# Refining a nanobody against a stress responsive A/B barrel domain

A helix-borne glutamate, within hydrogen-bonding reach of the nanobody's backbone, is the landmark of this site on the stress responsive A/B barrel domain from Proteinivoraceae. Every structure and every effect on binding described here is a computational prediction, not a measurement.

Target sequence: MIKHVVMFKLEEPTEENLKGAKELILAMFGKIEGLNSLEVGINVVESPRAYDLVLISTHENLEALKNYATHPVHLPVVEHMRKICKSIVSVDFEIE

Starting nanobody (VHH): EVQLVESGGGLVQAGGSLRLSCVASGIIVSKSLLAWYRQPPGNERDWVATIGVYIRIYADSVKGRFTVSRDNAKNTLYLQMNSLEPEDTATYYCWDNENDIWGQGTLVTVSS

Numbering runs sequentially along each chain, without an antibody scheme. The glutamate is target E23, which shares its helix with K19, G20, L24 and A27. Target K31 lies in the following loop, and P76, E79, H80 and K83 form another helical patch. Mutations are always in the binder, and each candidate is built from the running best and compared with it.

## L33->F + V53->R

Binder L33 in CDR1 rests against target E23 and A27, while V53 in CDR2 hydrogen-bonds to E23 through its backbone. Together, these mutations are predicted to strengthen binding, and the candidate becomes the running best.

F33 keeps the old contacts and also reaches target L24, as does binder I55. R53 preserves the backbone bond. The larger ring may cover the hydrophobic helix face better, though the pair shares the credit.

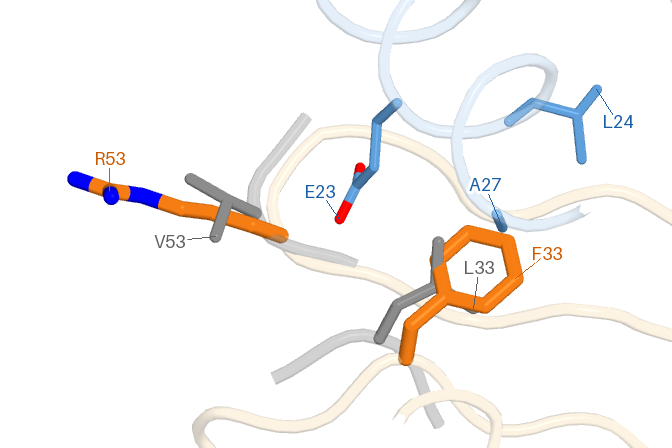
L33->F + V53->R beside target E23, L24 and A27, with old side chains gray, new ones orange and target residues blue. Throughout, dashed lines are the polar contacts of just the one model drawn; only those that persist from model to model count as bonds in the text.

## N97->W + D100->W

In CDR3, N97 touches target A27 and hydrogen-bonds to its backbone, while its own backbone bonds to target K31. D100 leans against K31. The modelled complex bearing both tryptophans is likely far looser, so the running best stands.

The model cannot place this candidate reliably. Bulky indoles may not fit where small polar residues sat.

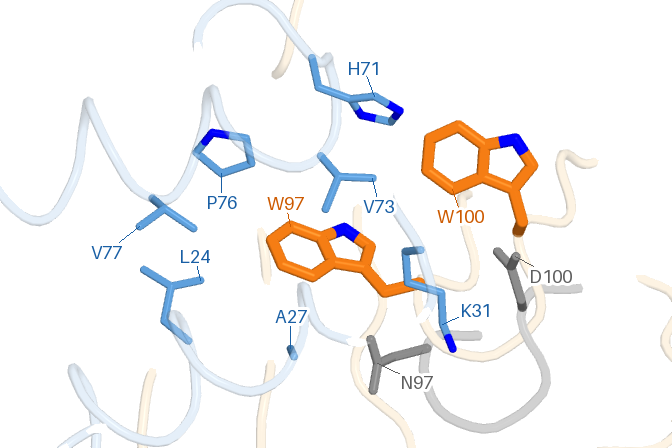
N97->W + D100->W, with target residues including L24, A27, K31 and P76.

## R53->N + I55->Y

Within CDR2, R53 offers its backbone to target E23, and I55 nestles among target G20, L24 and H80. With these mutations, predicted binding gets much worse, and both are dropped.

No trustworthy arrangement emerges. Tyrosine may be too large for the hollow over G20, but asparagine could also disturb the loop.

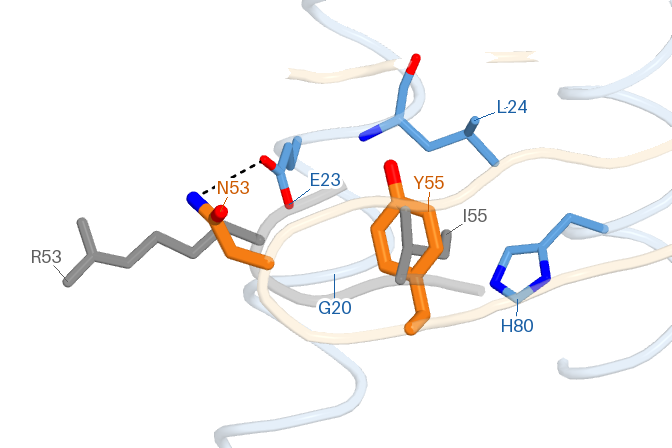
R53->N + I55->Y with target G20, E23, L24 and H80.

## R53->V + R56->I

R53 bonds to target E23 by its backbone, whereas R56, also in CDR2, has no lasting contact. This variant's computed binding is about equivalent, so the running best stays.

V53 makes the same bond and I56 remains unengaged, although some contacts elsewhere lapse. A backbone bond needs no particular side chain, which may explain the tolerance.

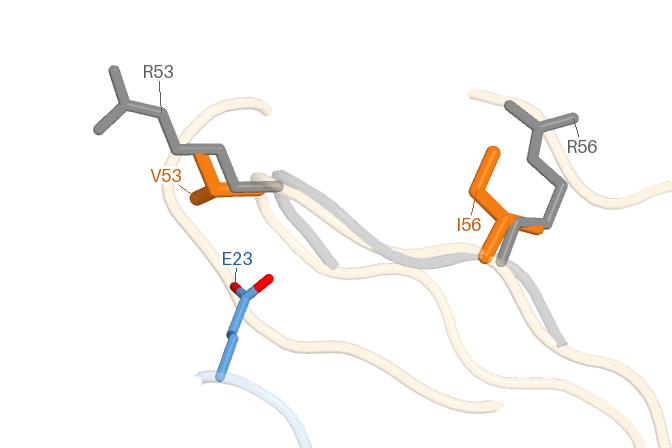
R53->V + R56->I near target E23.

## F33->Y + T50->I + I55->S

F33 covers target E23, L24 and A27. In CDR2, T50 only grazes target L24 and P76, and I55 meets G20, L24 and H80. If all three mutations are introduced, the predicted verdict is improvement, and they are carried forward.

Y33 keeps the ring's contacts, and I50 settles against P76. S55 retains G20 and hydrogen-bonds to E23 but gives up L24 and H80. Replacing threonine's hydroxyl with hydrocarbon plausibly suits the proline ring, yet a combined gain does not show that each mutation helps.

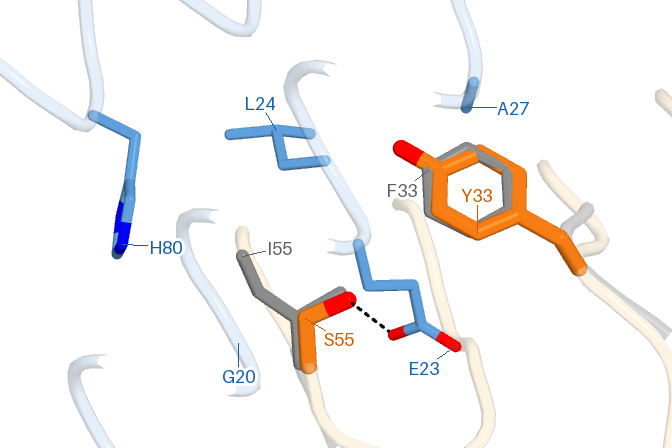
I55->S and F33->Y with target G20, E23, L24, A27 and H80.

## N97->D

N97 links CDR3 to target A27 and K31 through hydrogen bonds. Aspartate here is predicted to weaken binding greatly and is not kept.

The candidate has no dependable binding geometry. Aspartate resembles asparagine in size but lacks the amide that can donate a bond to a backbone carbonyl. That loss, or the added charge, probably outweighs any attraction to K31.

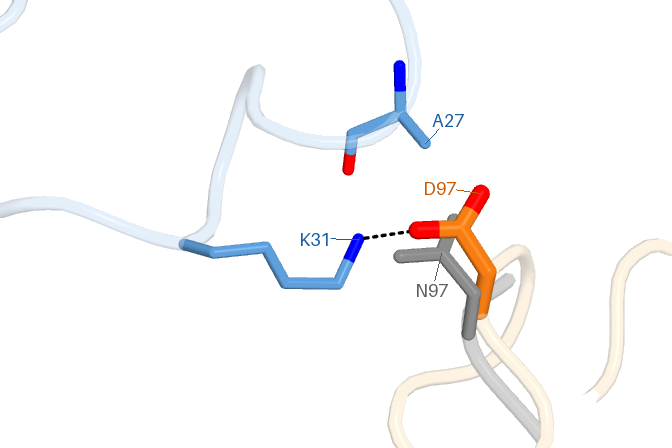
N97->D beside target A27 and K31.

## Y54->N

Y54 in CDR2 lies along target K19 and E23, with its backbone bonded to E23. The computed complex bearing N54 is likely much looser, leaving the running best in place.

The model finds no convincing fit. The ring probably covers the hydrocarbon stems of these charged residues and steadies the loop in a way that a short amide cannot.

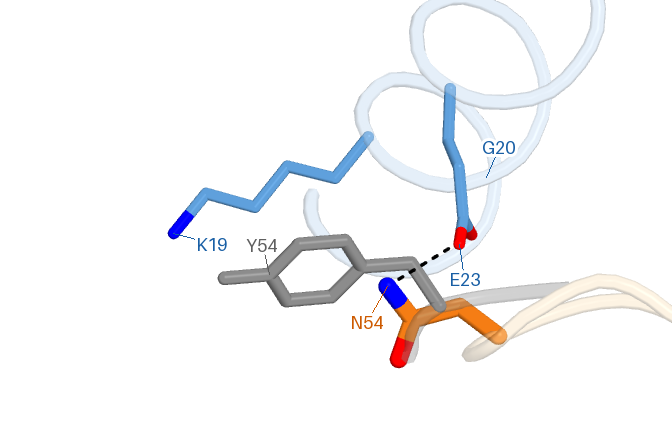
Y54->N beside target K19, G20 and E23.

## S55->I

S55 touches target G20 and bonds to E23 through both backbone and side chain. With isoleucine restored, predicted binding gets better, making this the running best.

I55 regains target L24 and H80 while keeping the backbone bond, and CDR3 picks up contacts with A27 and K31. Filling this hollow seems worth more than serine's hydrogen bond, so the earlier triple mutation probably improved despite S55.

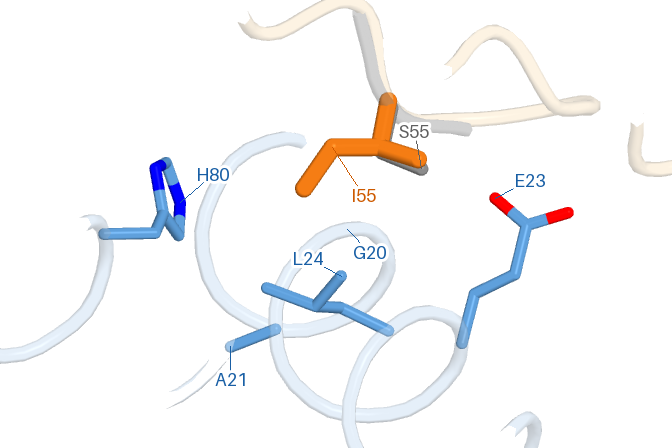
S55->I among target G20, A21, E23, L24 and H80.

## I50->L + D100->Y

I50 sits against target P76, and D100 against target K31. Predicted binding for this variant is judged far worse, and it is set aside.

Both contacts survive, and Y100 adds a hydrogen bond to the backbone of target G30, while binder N97 loses its close fit with A27. These changes do not readily explain so large a drop, and neither mutation can be singled out.

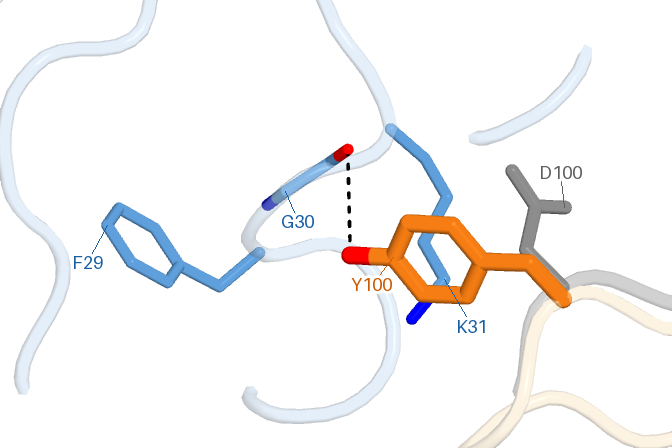
D100->Y near target F29, G30 and K31.

## Y33->G + A59->R

Y33 spans target E23, L24 and A27, while A59 in CDR2 just brushes target E79. If both mutations are made, the computed verdict is severe impairment, so neither is retained.

R59 forms a salt bridge with E79, but G33 makes no stable contact. A peripheral ion pair probably cannot replace a ring in the middle of the interface.

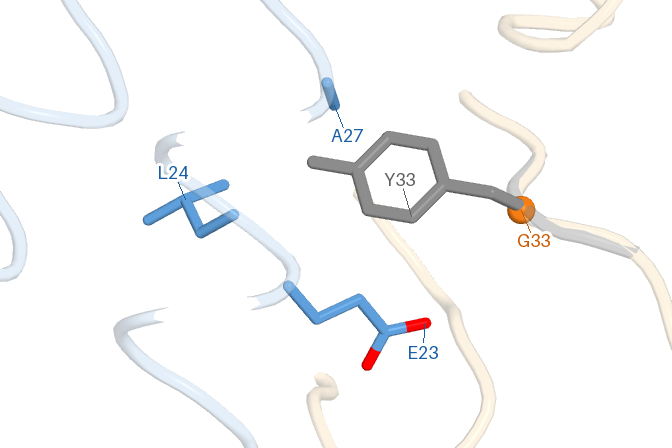
Y33->G beside target E23, L24 and A27.

## I55->L

I55 contacts target G20, L24 and H80, and its backbone bonds to E23. Leucine is predicted to leave binding about as it is, and the running best keeps isoleucine.

L55 touches G20, E23 and L24, without the H80 contact or the backbone bond. Similar hydrophobic bulk apparently matters more than the exact branching.

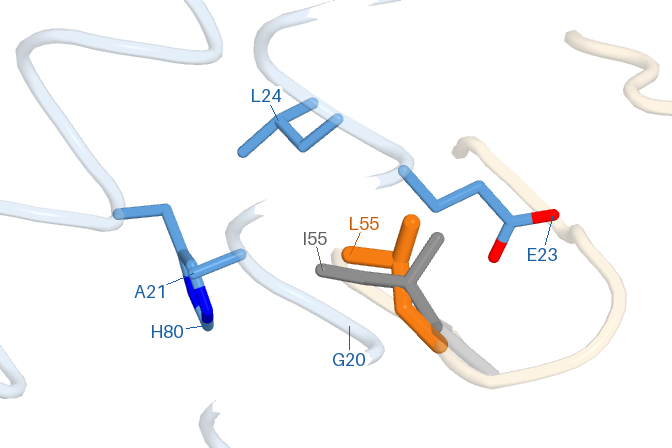
I55->L among target G20, A21, E23, L24 and H80.

## Y33->K + Y54->D

These tyrosines flank target E23, with Y33 also meeting L24 and A27, and Y54 meeting K19. The modelled complex bearing both mutations is likely far looser, and the candidate is discarded.

Its placement is too uncertain to yield contacts. Lysine near E23 and aspartate near K19 look complementary, but losing the rings and shedding water from new charges probably costs too much.

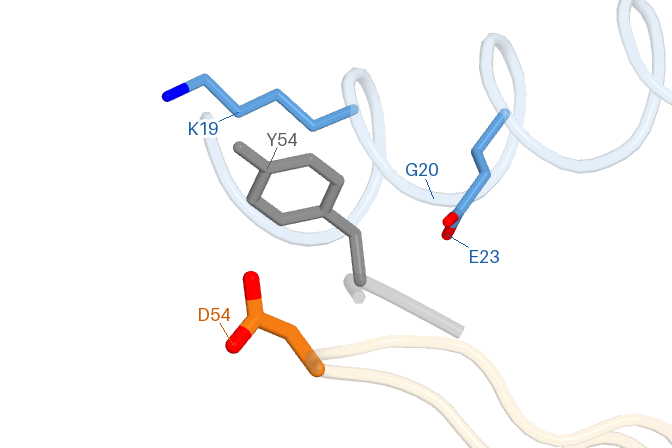
Y54->D laid onto the earlier design's pose, beside target K19, G20 and E23.

## N97->Y + D100->M

N97 touches target A27 and bonds to both A27 and K31, while D100 adjoins K31. With this pair, computed binding gets far worse, and the running best is unchanged.

Both new side chains touch K31, but the hydrogen bonds at position 97 vanish, as does binder W95's contact with K31. Greasier contact seems a poor substitute for that polar anchoring.

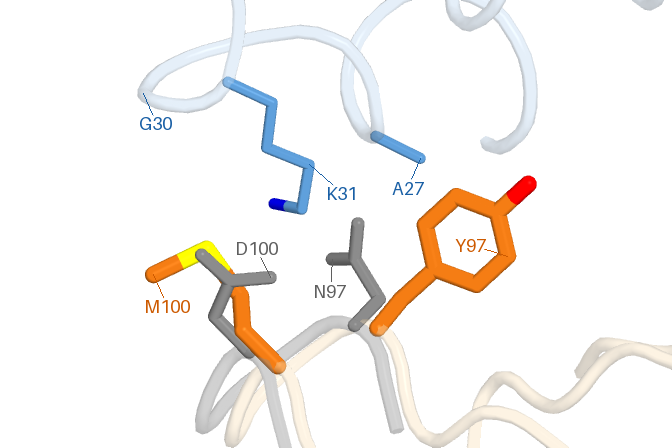
N97->Y + D100->M near target A27, G30 and K31.

## Y33->F + Y58->S

Y33 lies over target E23, L24 and A27, and Y58 in CDR2 skims target K83. This variant is predicted to bind better and takes over as the running best.

F33 touches the same residues, S58 stays marginal, and framework D60 gains contact with target E79. Removing a hydroxyl or trimming a peripheral ring might ease the fit, but the contacts do not settle the cause.

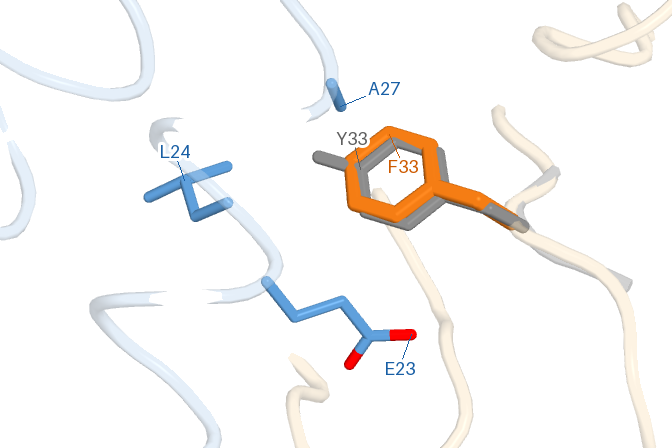
Y33->F beside target E23, L24 and A27.

## N97->F + D100->L

N97 retains its bonds to target A27 and K31, while D100 now only grazes K31. If these mutations are introduced, the prediction is major impairment, and both are rejected.

F97 touches A27 and K31, and L100 touches K31, but position 97 makes no hydrogen bonds. Binder W95 also loses K31, and I55 its bond to E23, suggesting that the disturbance spreads beyond CDR3.

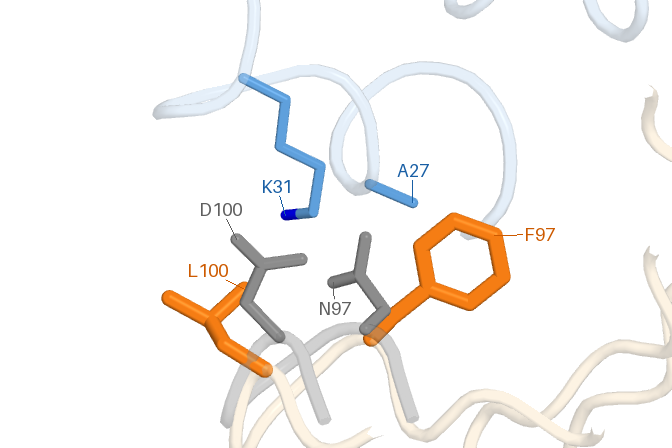
N97->F + D100->L beside target A27 and K31.

## N97->I

N97 both touches and bonds to target A27, with a backbone bond to K31. Isoleucine is predicted to weaken binding, so asparagine stays.

I97 keeps the A27 contact and the K31 bond, perhaps explaining a milder loss than with the other replacements. Its side chain cannot bond to A27, however, and I55's bond to E23 disappears too.

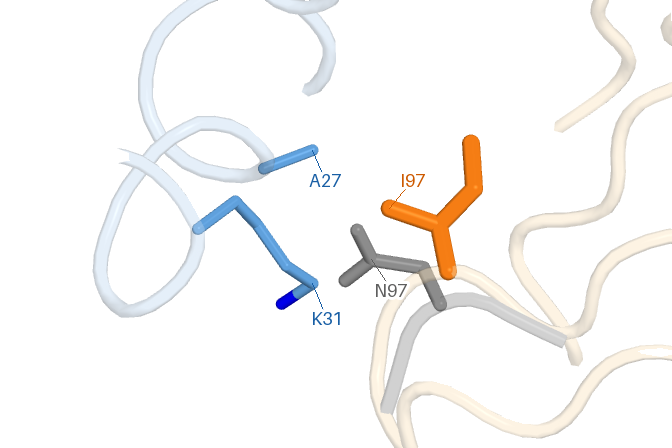
N97->I beside target A27 and K31.

## The resulting design

The overall best is the Y33->F + Y58->S candidate, which differs from the start by L33->F + T50->I + V53->R + Y58->S. Its interface is confidently modelled, and its predicted binding is far better than that of the starting nanobody.

Final sequence: EVQLVESGGGLVQAGGSLRLSCVASGIIVSKSFLAWYRQPPGNERDWVAIIGRYIRISADSVKGRFTVSRDNAKNTLYLQMNSLEPEDTATYYCWDNENDIWGQGTLVTVSS

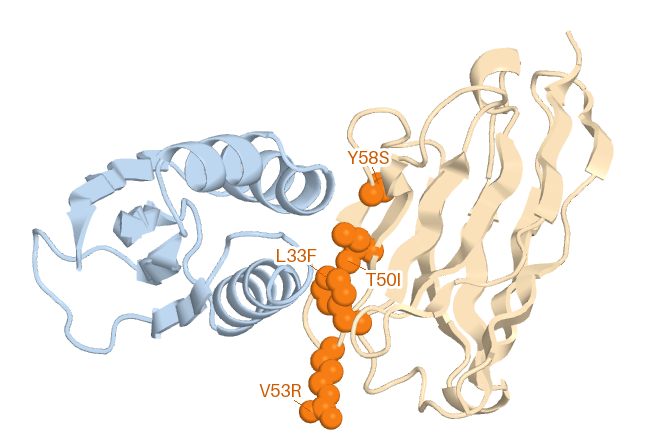
The whole final complex, with the target pale blue, the binder pale orange and side chains that differ from the start as orange spheres.

## What this target wants

The predictions favor hydrophobic cover around target E23, with the binder's backbone at positions 53 to 55 supplying hydrogen bonds. That means an aromatic ring at binder 33 over L24 and A27, tyrosine at 54 along K19, and isoleucine or leucine at 55 over G20 and L24. Position 53 appears to accept arginine or valine.

Toward the other helix, the favored design places I50 and W47 against target P76, I57 against L24 and H80, and D60 in a salt bridge with K83, though none is tested alone. In CDR3, the predictions favor asparagine at 97, bonded to A27's backbone, with W95 beside K31.

They argue against replacing N97 with an acidic or hydrophobic residue, shrinking position 55 to serine, or exchanging the rings at 33 and 54 for small or charged side chains. Larger hydrophobic residues at 100 appear only in combinations predicted to bind much worse, so aspartate remains the cautious choice there.